The target is an Hpt domain-containing protein from Terasakiella pusilla.

Target sequence: MQDDIQNKLALMQQNFRQKLWDVASDLQTWQTADRFDDLLFLTHKYAGSAGTFGLGETSERLKEFELKLKQLPHPVSDEEAIKLYQEASALLGTEQKND

Starting nanobody, numbered sequentially along the chain: QVQLQESGGGLVQAGGSLTLSCAVSGLTSRNNVVGWFRQAPGKEREFVAAIRRGGGSTYYTDSVKGRFTISRDNAKNTVFLQMNSLKPEDTAVYYCAAEKVFIYSLIEDDEGYDYWGQGTQVTVSS

Computed backbone of the complex, before any changes:
């Protein structure tokens, strides 16, 4: 019983991590500031979801990144947006973290 | 606040046609996607078609290409699935689904969609 529950949670976490990796790969293809609002939405969404799936460090880093995005002067340039997409991609592509 | 409501299902003979509609509310993001999935009894839910708001790109699973057409009327907030040359294998409950942000690698993945309608039955008799 306890082992089955922990196995299910680990599988759910890994499935969620795979989704984050898929999103990270897509972010690397984004080339214009037109998708900046999409990045902001995804950051918020996955900050919440990561907490739900027990990825608390990932959730906190996403919350910090979301705050960074909200504080930027708007509109951002394409060049600035691409750097932010790549930063988000690296954050979402992380498999394990130490405090 | 995103809500989806399907209509247009029913019984049709093989070779016939149906048009499914999905009334969409609350989906205002620039690059949203609306898709159709279907689930036959005893089978897993599978991707059918999707349409992206930005640029109007459409996506289809191979088994429906050339027979099904997805379209979108932004003025009426409605997405349509025109199904032609229907086969008994197309019998399923069809679900409309949506996501606020288009992600290419997740377009065919039902876990990439956060908002779902209740489904509409399509039955194709032989």
């Amino acid at each position: 019983m306890q082992d089955d529950i922990q196995n299910k949670l680990a599988l759910m976490q890994q499935n969620f991590r795979q989704k984050l990796w898929d999103v990270a790969s897509d972010l690397q293809t984004w080339q214009t500031a037109d998708r900046f609002d999409d990045l902001l939405f995804l950051t918020h969404k996955y900050a919440g979801s990561a907490g739900t799936f027990g990825l608390g460090e990932t959730s906190e880093r996403l919350k910090e990144f979301e705050l960074k995005l909200k504080q930027l002067p708007h509109p951002v340039s394409d060049e600035e947006a691409i750097k932010l997409y790549q930063e988000a991609s690296a954050l979402l592509g992380t498999e394990q973290k130490n405090d | 606040q995103v809500q989806l409501q399907e209509s247009g299902g029913g019984l049709v003979q093989a070779g016939g046609s149906l048009t499914l509609s999905c009334a969409v509310s609350g989906l205002t993001s620039r690059n949203n996607v609306v898709g159709w999935f279907r689930q036959a009894p005893g089978k897993e839910r599978e991707f059918v078609a999707a349409i992206r708001r930005g640029g109007g790109s459409t996506y289809y699973t191979d088994s429906v290409k050339g027979r099904f057409t997805i379209s979108r009327d932004n003025a009426k907030n409605t997405v349509f699935l025109q199904m032609n040359s229907l086969k008994p294998e197309d019998t399923a409950v069809y679900y409309c689904a949506a996501e606020k942000v288009f992600i290419y690698s997740l377009i065919e993945d039902d876990e990439g969609y956060d908002y779902w309608g209740q489904g509409t039955q399509v039955t194709v008799s032989s």

All structures and binding outcomes here are computed predictions, and none comes from an experiment.

The first design changes the binder's N to K at position 31, K to L at 100 and D to Y at 114. The predicted call is sharply reduced binding. In the parent sequence, N31 hydrogen-bonds to target D38, K100 lies against target F41, and D114 forms a salt bridge with target K45. Tyrosine cannot supply that negative charge, which may matter, but the variant has no reliable pose to inspect.

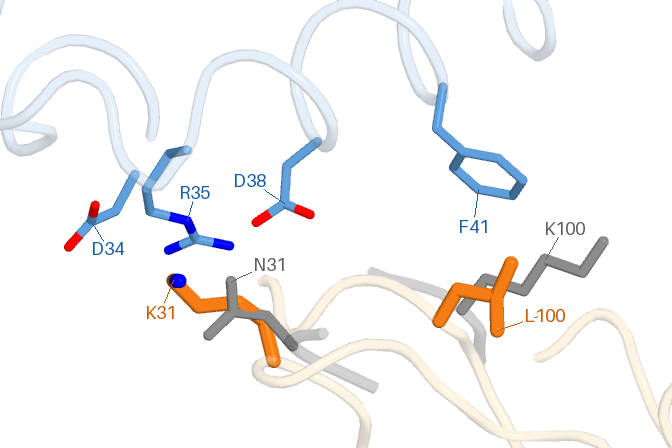
N to K at 31 and K to L at 100 near target D38 and F41, with old side chains gray, new ones orange and target residues blue. Each close-up shows one of several predicted models, with close polar atoms joined by dashes; the text follows the consensus of the predictions, so the two can differ.

Changing R to K at position 30, F to I at 102 and L to M at 106 gives a large predicted affinity loss. Binder R30 only grazes target D34, F102 bonds to target R35 through a backbone hydrogen bond, and L106 rests on target K19 and D22. The edits preserve chemical character yet leave no dependable pose, and these contacts do not explain why.

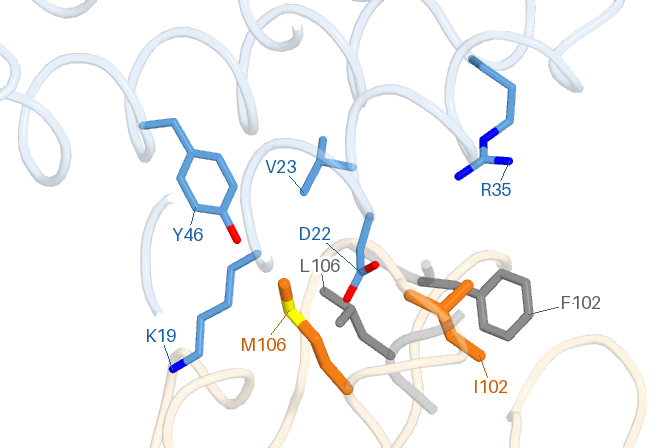
L to M at 106 and F to I at 102, with target K19, D22 and R35.

The design with N to G at position 31, S to N at 105 and D to G at 114 is classed as strongly affinity-lowering in the model. Its placement is uncertain. The glycines remove the side chains that pair with target D38 and K45, while asparagine may be too long to copy the hydrogen bond from S105 to the backbone of target D22.

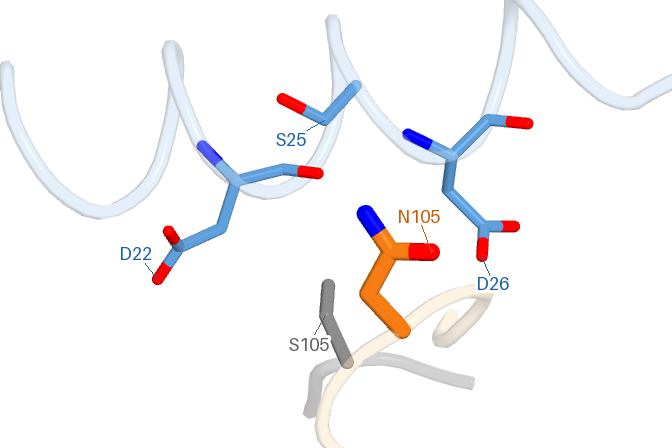
S to N at 105, overlaid on the parent pose near target D22 and D26.

For R to Q at position 30, S to H at 105 and L to R at 106, the prediction is much weaker binding. No pose is trustworthy. Histidine adds bulk where serine meets the target backbone, and arginine brings positive charge toward target K19, so either could be responsible.

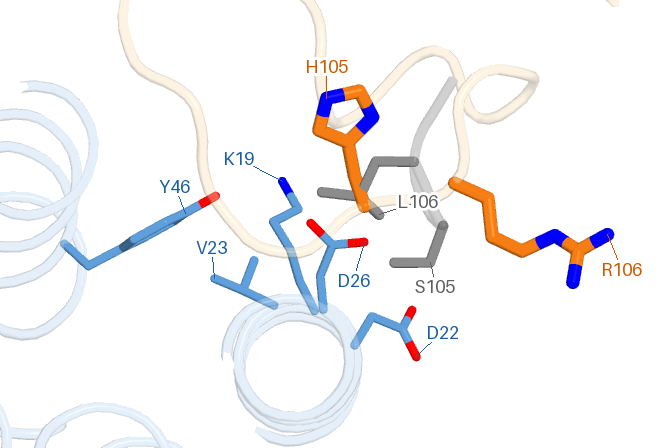
L to R at 106 and S to H at 105, overlaid on the parent pose by target K19 and D22.

Combining R to T at position 30, L to K at 106 and D to Q at 114 brings a steep fall in predicted affinity. The complex is again unresolved. Lysine would crowd like charge against target K19, and neutral glutamine cannot form the salt bridge to target K45.

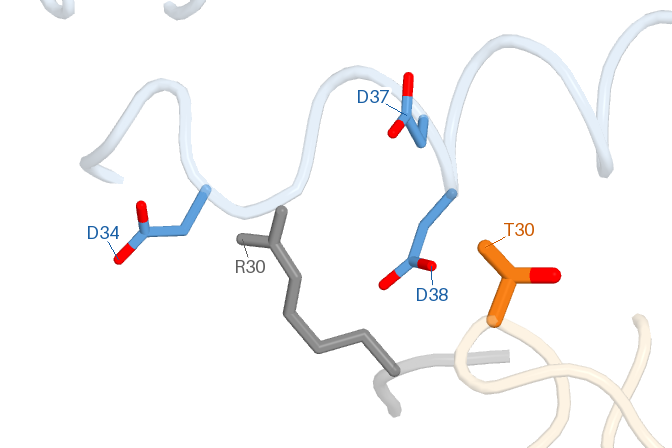
R to T at 30, overlaid on the parent pose near target D34 and D38.

The pairing of F to L at position 102 with D to E at 114 is modelled as strongly affinity-lowering, with no secure pose. Leucine keeps the backbone atoms available to target R35, and glutamate keeps the charge that suits target K45. Side-chain shape or reach may therefore matter at one or both positions.

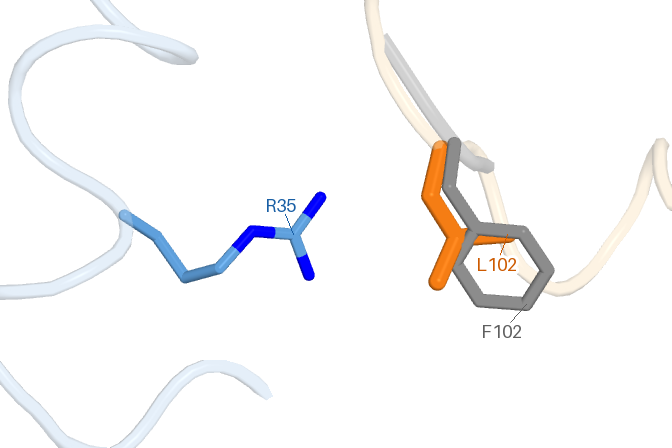
F to L at 102 beside target R35.

With F to I at position 102, I to Y at 103 and S to T at 105, binding is predicted to drop heavily. The model cannot settle on a pose. Binder I103 sits against target V23 and D26, where a tyrosine ring may not fit, although the other edits could also contribute.

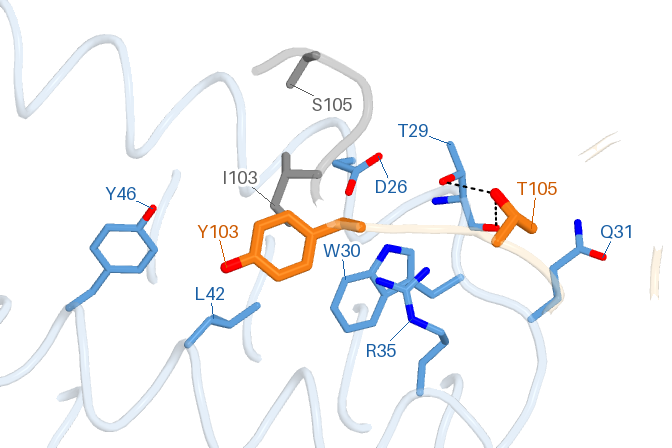
I to Y at 103 and S to T at 105, with target D26, W30 and L42.

Changing E to D at position 99, V to I at 101 and I to M at 103 yields a large computed affinity loss and no convincing pose. Aspartate shortens the side chain that reaches target K45. Binder V101 nestles among target D38, F41 and L42, and isoleucine and methionine may both be the wrong shape for their sites despite remaining hydrophobic.

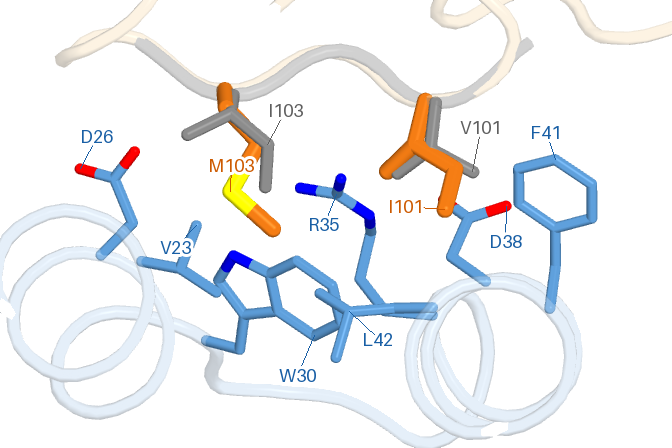
V to I at 101 and I to M at 103, with target V23, D26, F41 and L42.

The design carrying R to S at position 30 and V to F at 101 is predicted to be strongly affinity-lowering. Its binding geometry is undetermined. Since R30 makes only marginal contact, the likelier cause is a phenyl ring in the space valine occupies beside target F41 and L42.

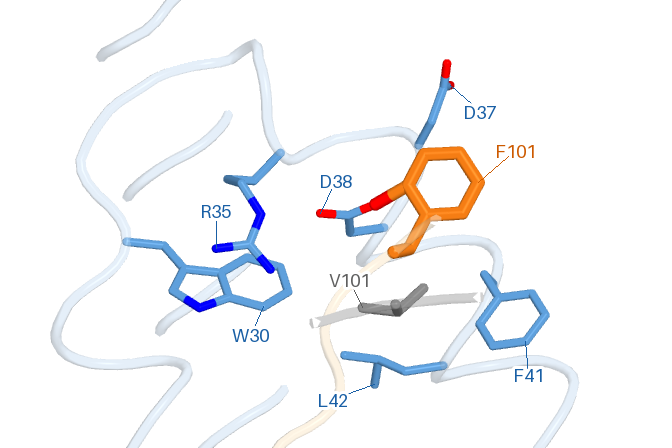
V to F at 101 among target D38, F41 and L42.

For V to N at position 101, S to H at 105 and L to F at 106, the predicted call is greatly reduced binding, without a credible pose. Asparagine is close to valine in size but offers a polar amide to hydrophobic target F41 and L42. The two new rings also add bulk near target D22.

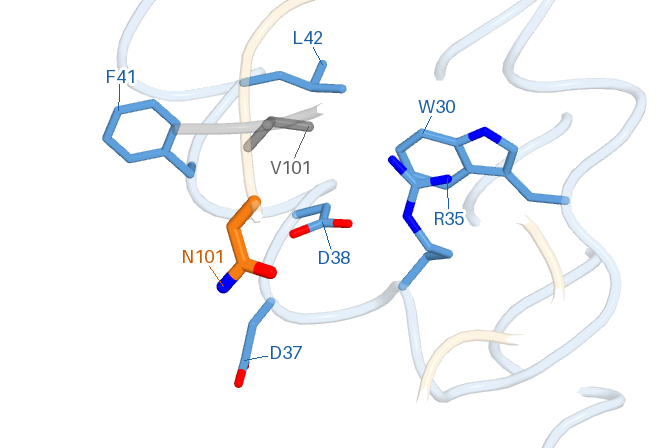
V to N at 101 among target D38, F41 and L42.

Changing R to G at position 52 and I to L at 103 produces a large loss of predicted affinity. Removing binder R52 should relieve repulsion from target R35, yet no reliable pose emerges. Glycine may loosen the CDR2 loop, or leucine's different branching may fit poorly against target V23.

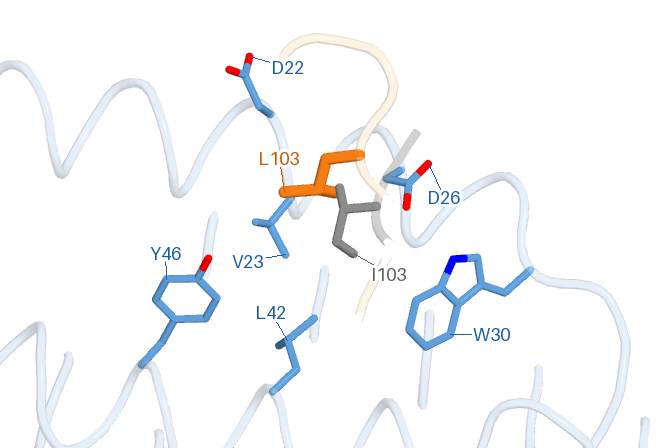
I to L at 103, with target V23, D26 and L42.

The design with N to S at position 32 and Y to P at 104 is modelled as affinity-enhancing, and it becomes the parent sequence. Position 32 has no lasting target contact before or after. Proline, which lacks a backbone NH, gives up the backbone hydrogen bond of Y104 to target D26 and only brushes that residue.

Elsewhere, binder N31 now leans on target R35, V101 reaches target W30, and D109 forms a salt bridge with target K19. The like-charge approach of R52 to target R35 disappears, as do the bonds from E99 to target K45 and F102 to target R35. Proline may stiffen CDR3 into a better-fitting shape, but its effect is not separated from that of serine.

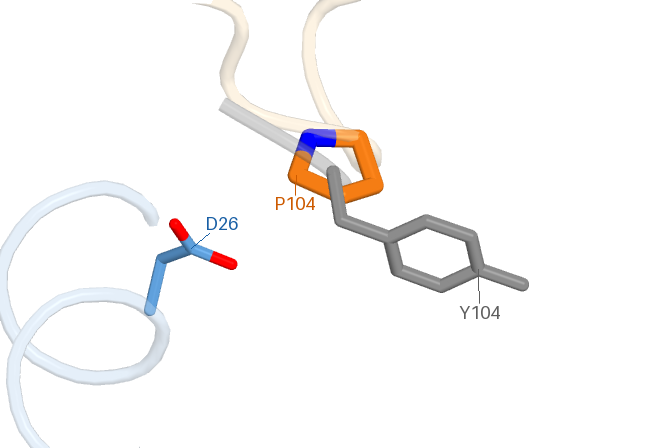
Y to P at 104 beside target D26.

With L to G at position 106, D to S at 114 and Y to H at 115, predicted binding is far weaker and the pose is uncertain. Glycine removes the side chain covering target K19 and D22. Serine lacks the charge of D114, which in this parent both pairs with target K45 and touches target F41. Binder Y115 merely skims F41, so its replacement seems less important.

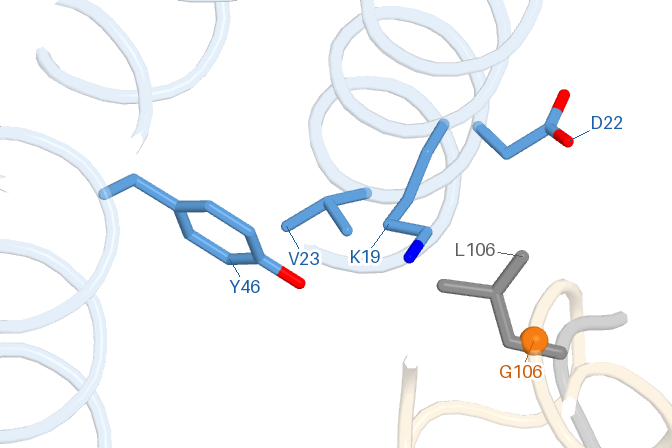
L to G at 106, with target K19, D22 and V23.

Changing K to V at position 100, E to F at 111 and G to Q at 112 gives a predicted affinity gain, and all are carried forward. Valine keeps the contact with target F41. Binder position 111 trades a salt bridge with target K19 for packing against target F16 and F53, while Q112 retains the backbone hydrogen bond to target K45 and adds a bond to target Y46. Binder S105 loses its packing on target D22. Covering an aromatic patch plausibly outweighs the lost charge pair, especially as D109 can still serve K19.

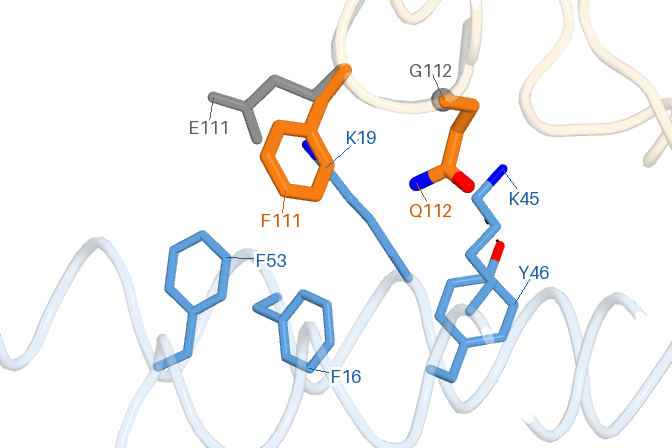
E to F at 111 and G to Q at 112, with target F16, K45, Y46 and F53.

The design with E to A at position 99, V to K at 100 and I to L at 107 is computed to be affinity-enhancing and becomes the new parent sequence. Positions 99 and 107 make no persistent target contact in either form, and the restored lysine lies on target F41 as valine did. Binder S105 regains packing on target D22, and F111 adds contact with target K19 and a backbone hydrogen bond to target K45. F111 leaves target F53, and the bonds from S29 to target D38 and Q112 to target Y46 are lost. The benefit may come indirectly, from a resettled loop.

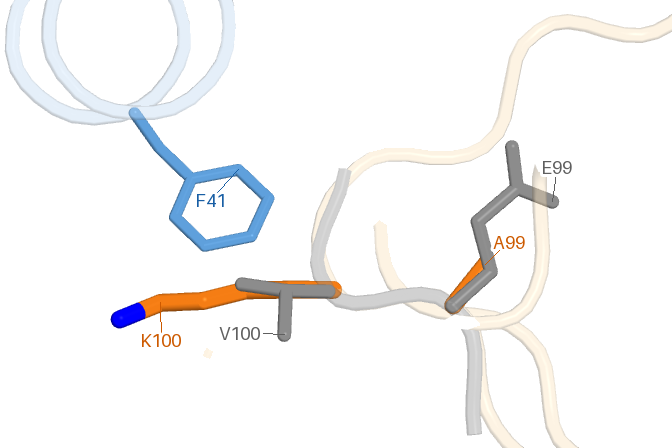
V to K at 100 and E to A at 99, with target F41.

For P to A at position 104, D to N at 109 and F to W at 111, the prediction is much reduced binding. Alanine grazes target D26 as proline did, but is less rigid. Neutral N109 loses the salt bridge and most of its contact with target K19. W111 keeps target F16, K19 and Y46 but loses S49 and K45, including the backbone hydrogen bond, suggesting that the larger ring seats poorly. New packing of binder N31 on target D38 does not compensate.

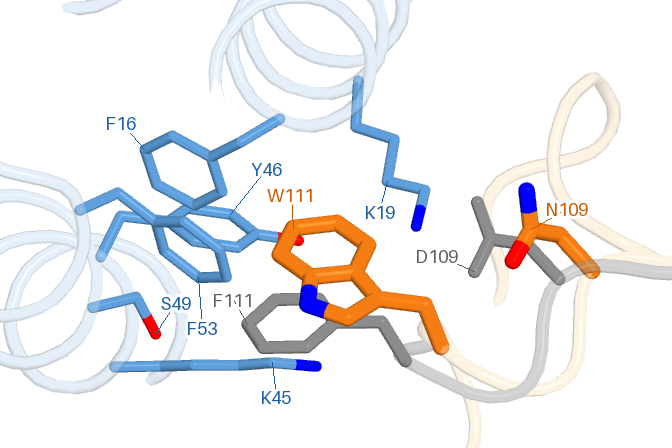
F to W at 111 and D to N at 109, with target F16, K19, K45 and Y46.

Changing V to Y at position 101 and Y to M at 115 brings a large predicted affinity loss. Y101 still meets target D38, F41 and L42 but no longer W30, and M115 loses the faint contact with target F41. Binder I103 also stops packing on target V23, and D109 on target K19, as though the bulky ring displaces the loop.

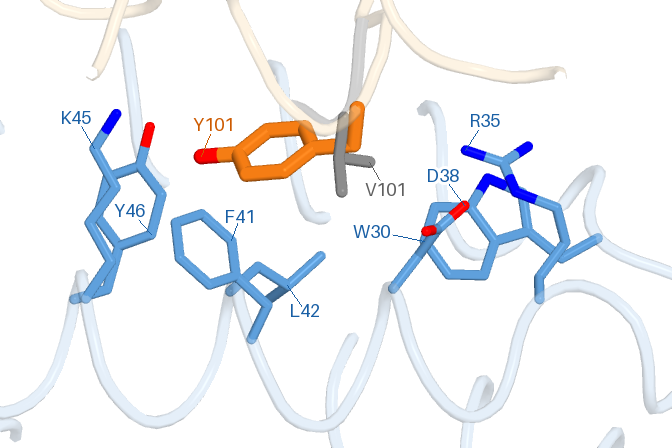
V to Y at 101 among target W30, D38, F41 and L42.

The best design carries S32, A99, P104, L107, F111 and Q112, with the original K100 restored. It is predicted to bind far better than the start, with a confidently modelled interface.

Final sequence: QVQLQESGGGLVQAGGSLTLSCAVSGLTSRNSVVGWFRQAPGKEREFVAAIRRGGGSTYYTDSVKGRFTISRDNAKNTVFLQMNSLKPEDTAVYYCAAAKVFIPSLLEDDFQYDYWGQGTQVTVSS

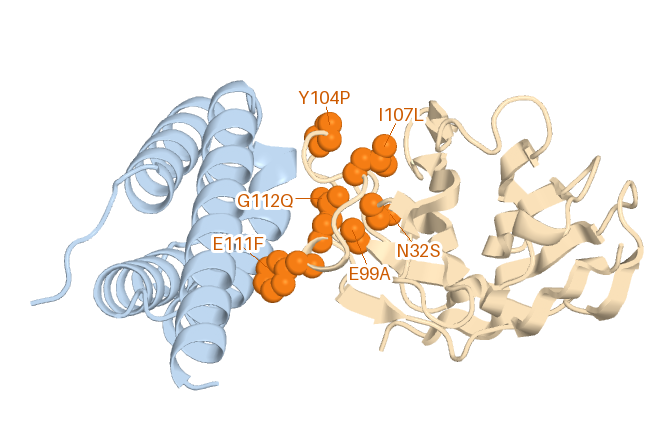
The final complex, with the target pale blue, the binder pale orange and changed side chains as orange spheres.

The predictions favor a binder whose CDR3 lies closely along the target's helices, though every edit was tested in combination and individual preferences remain inferences. They favor compact hydrophobic side chains: V101 against target W30, F41 and L42, I103 against V23, and L106 against K19 and D22. Phenylalanine suits binder position 111, beside target F16 and Y46, and aspartates at 109 and 114 match target K19 and K45. Binder N31 offers a hydrogen bond to target D38, small S105 fits against target D22, and proline at 104 may hold the loop's shape, while position 100 accepts lysine or valine over target F41. The predictions argue against added bulk or polarity at 101, tryptophan at 111 and loss of either aspartate's charge, and they call for caution with even conservative edits at 102, 103, 105, 106 and 114.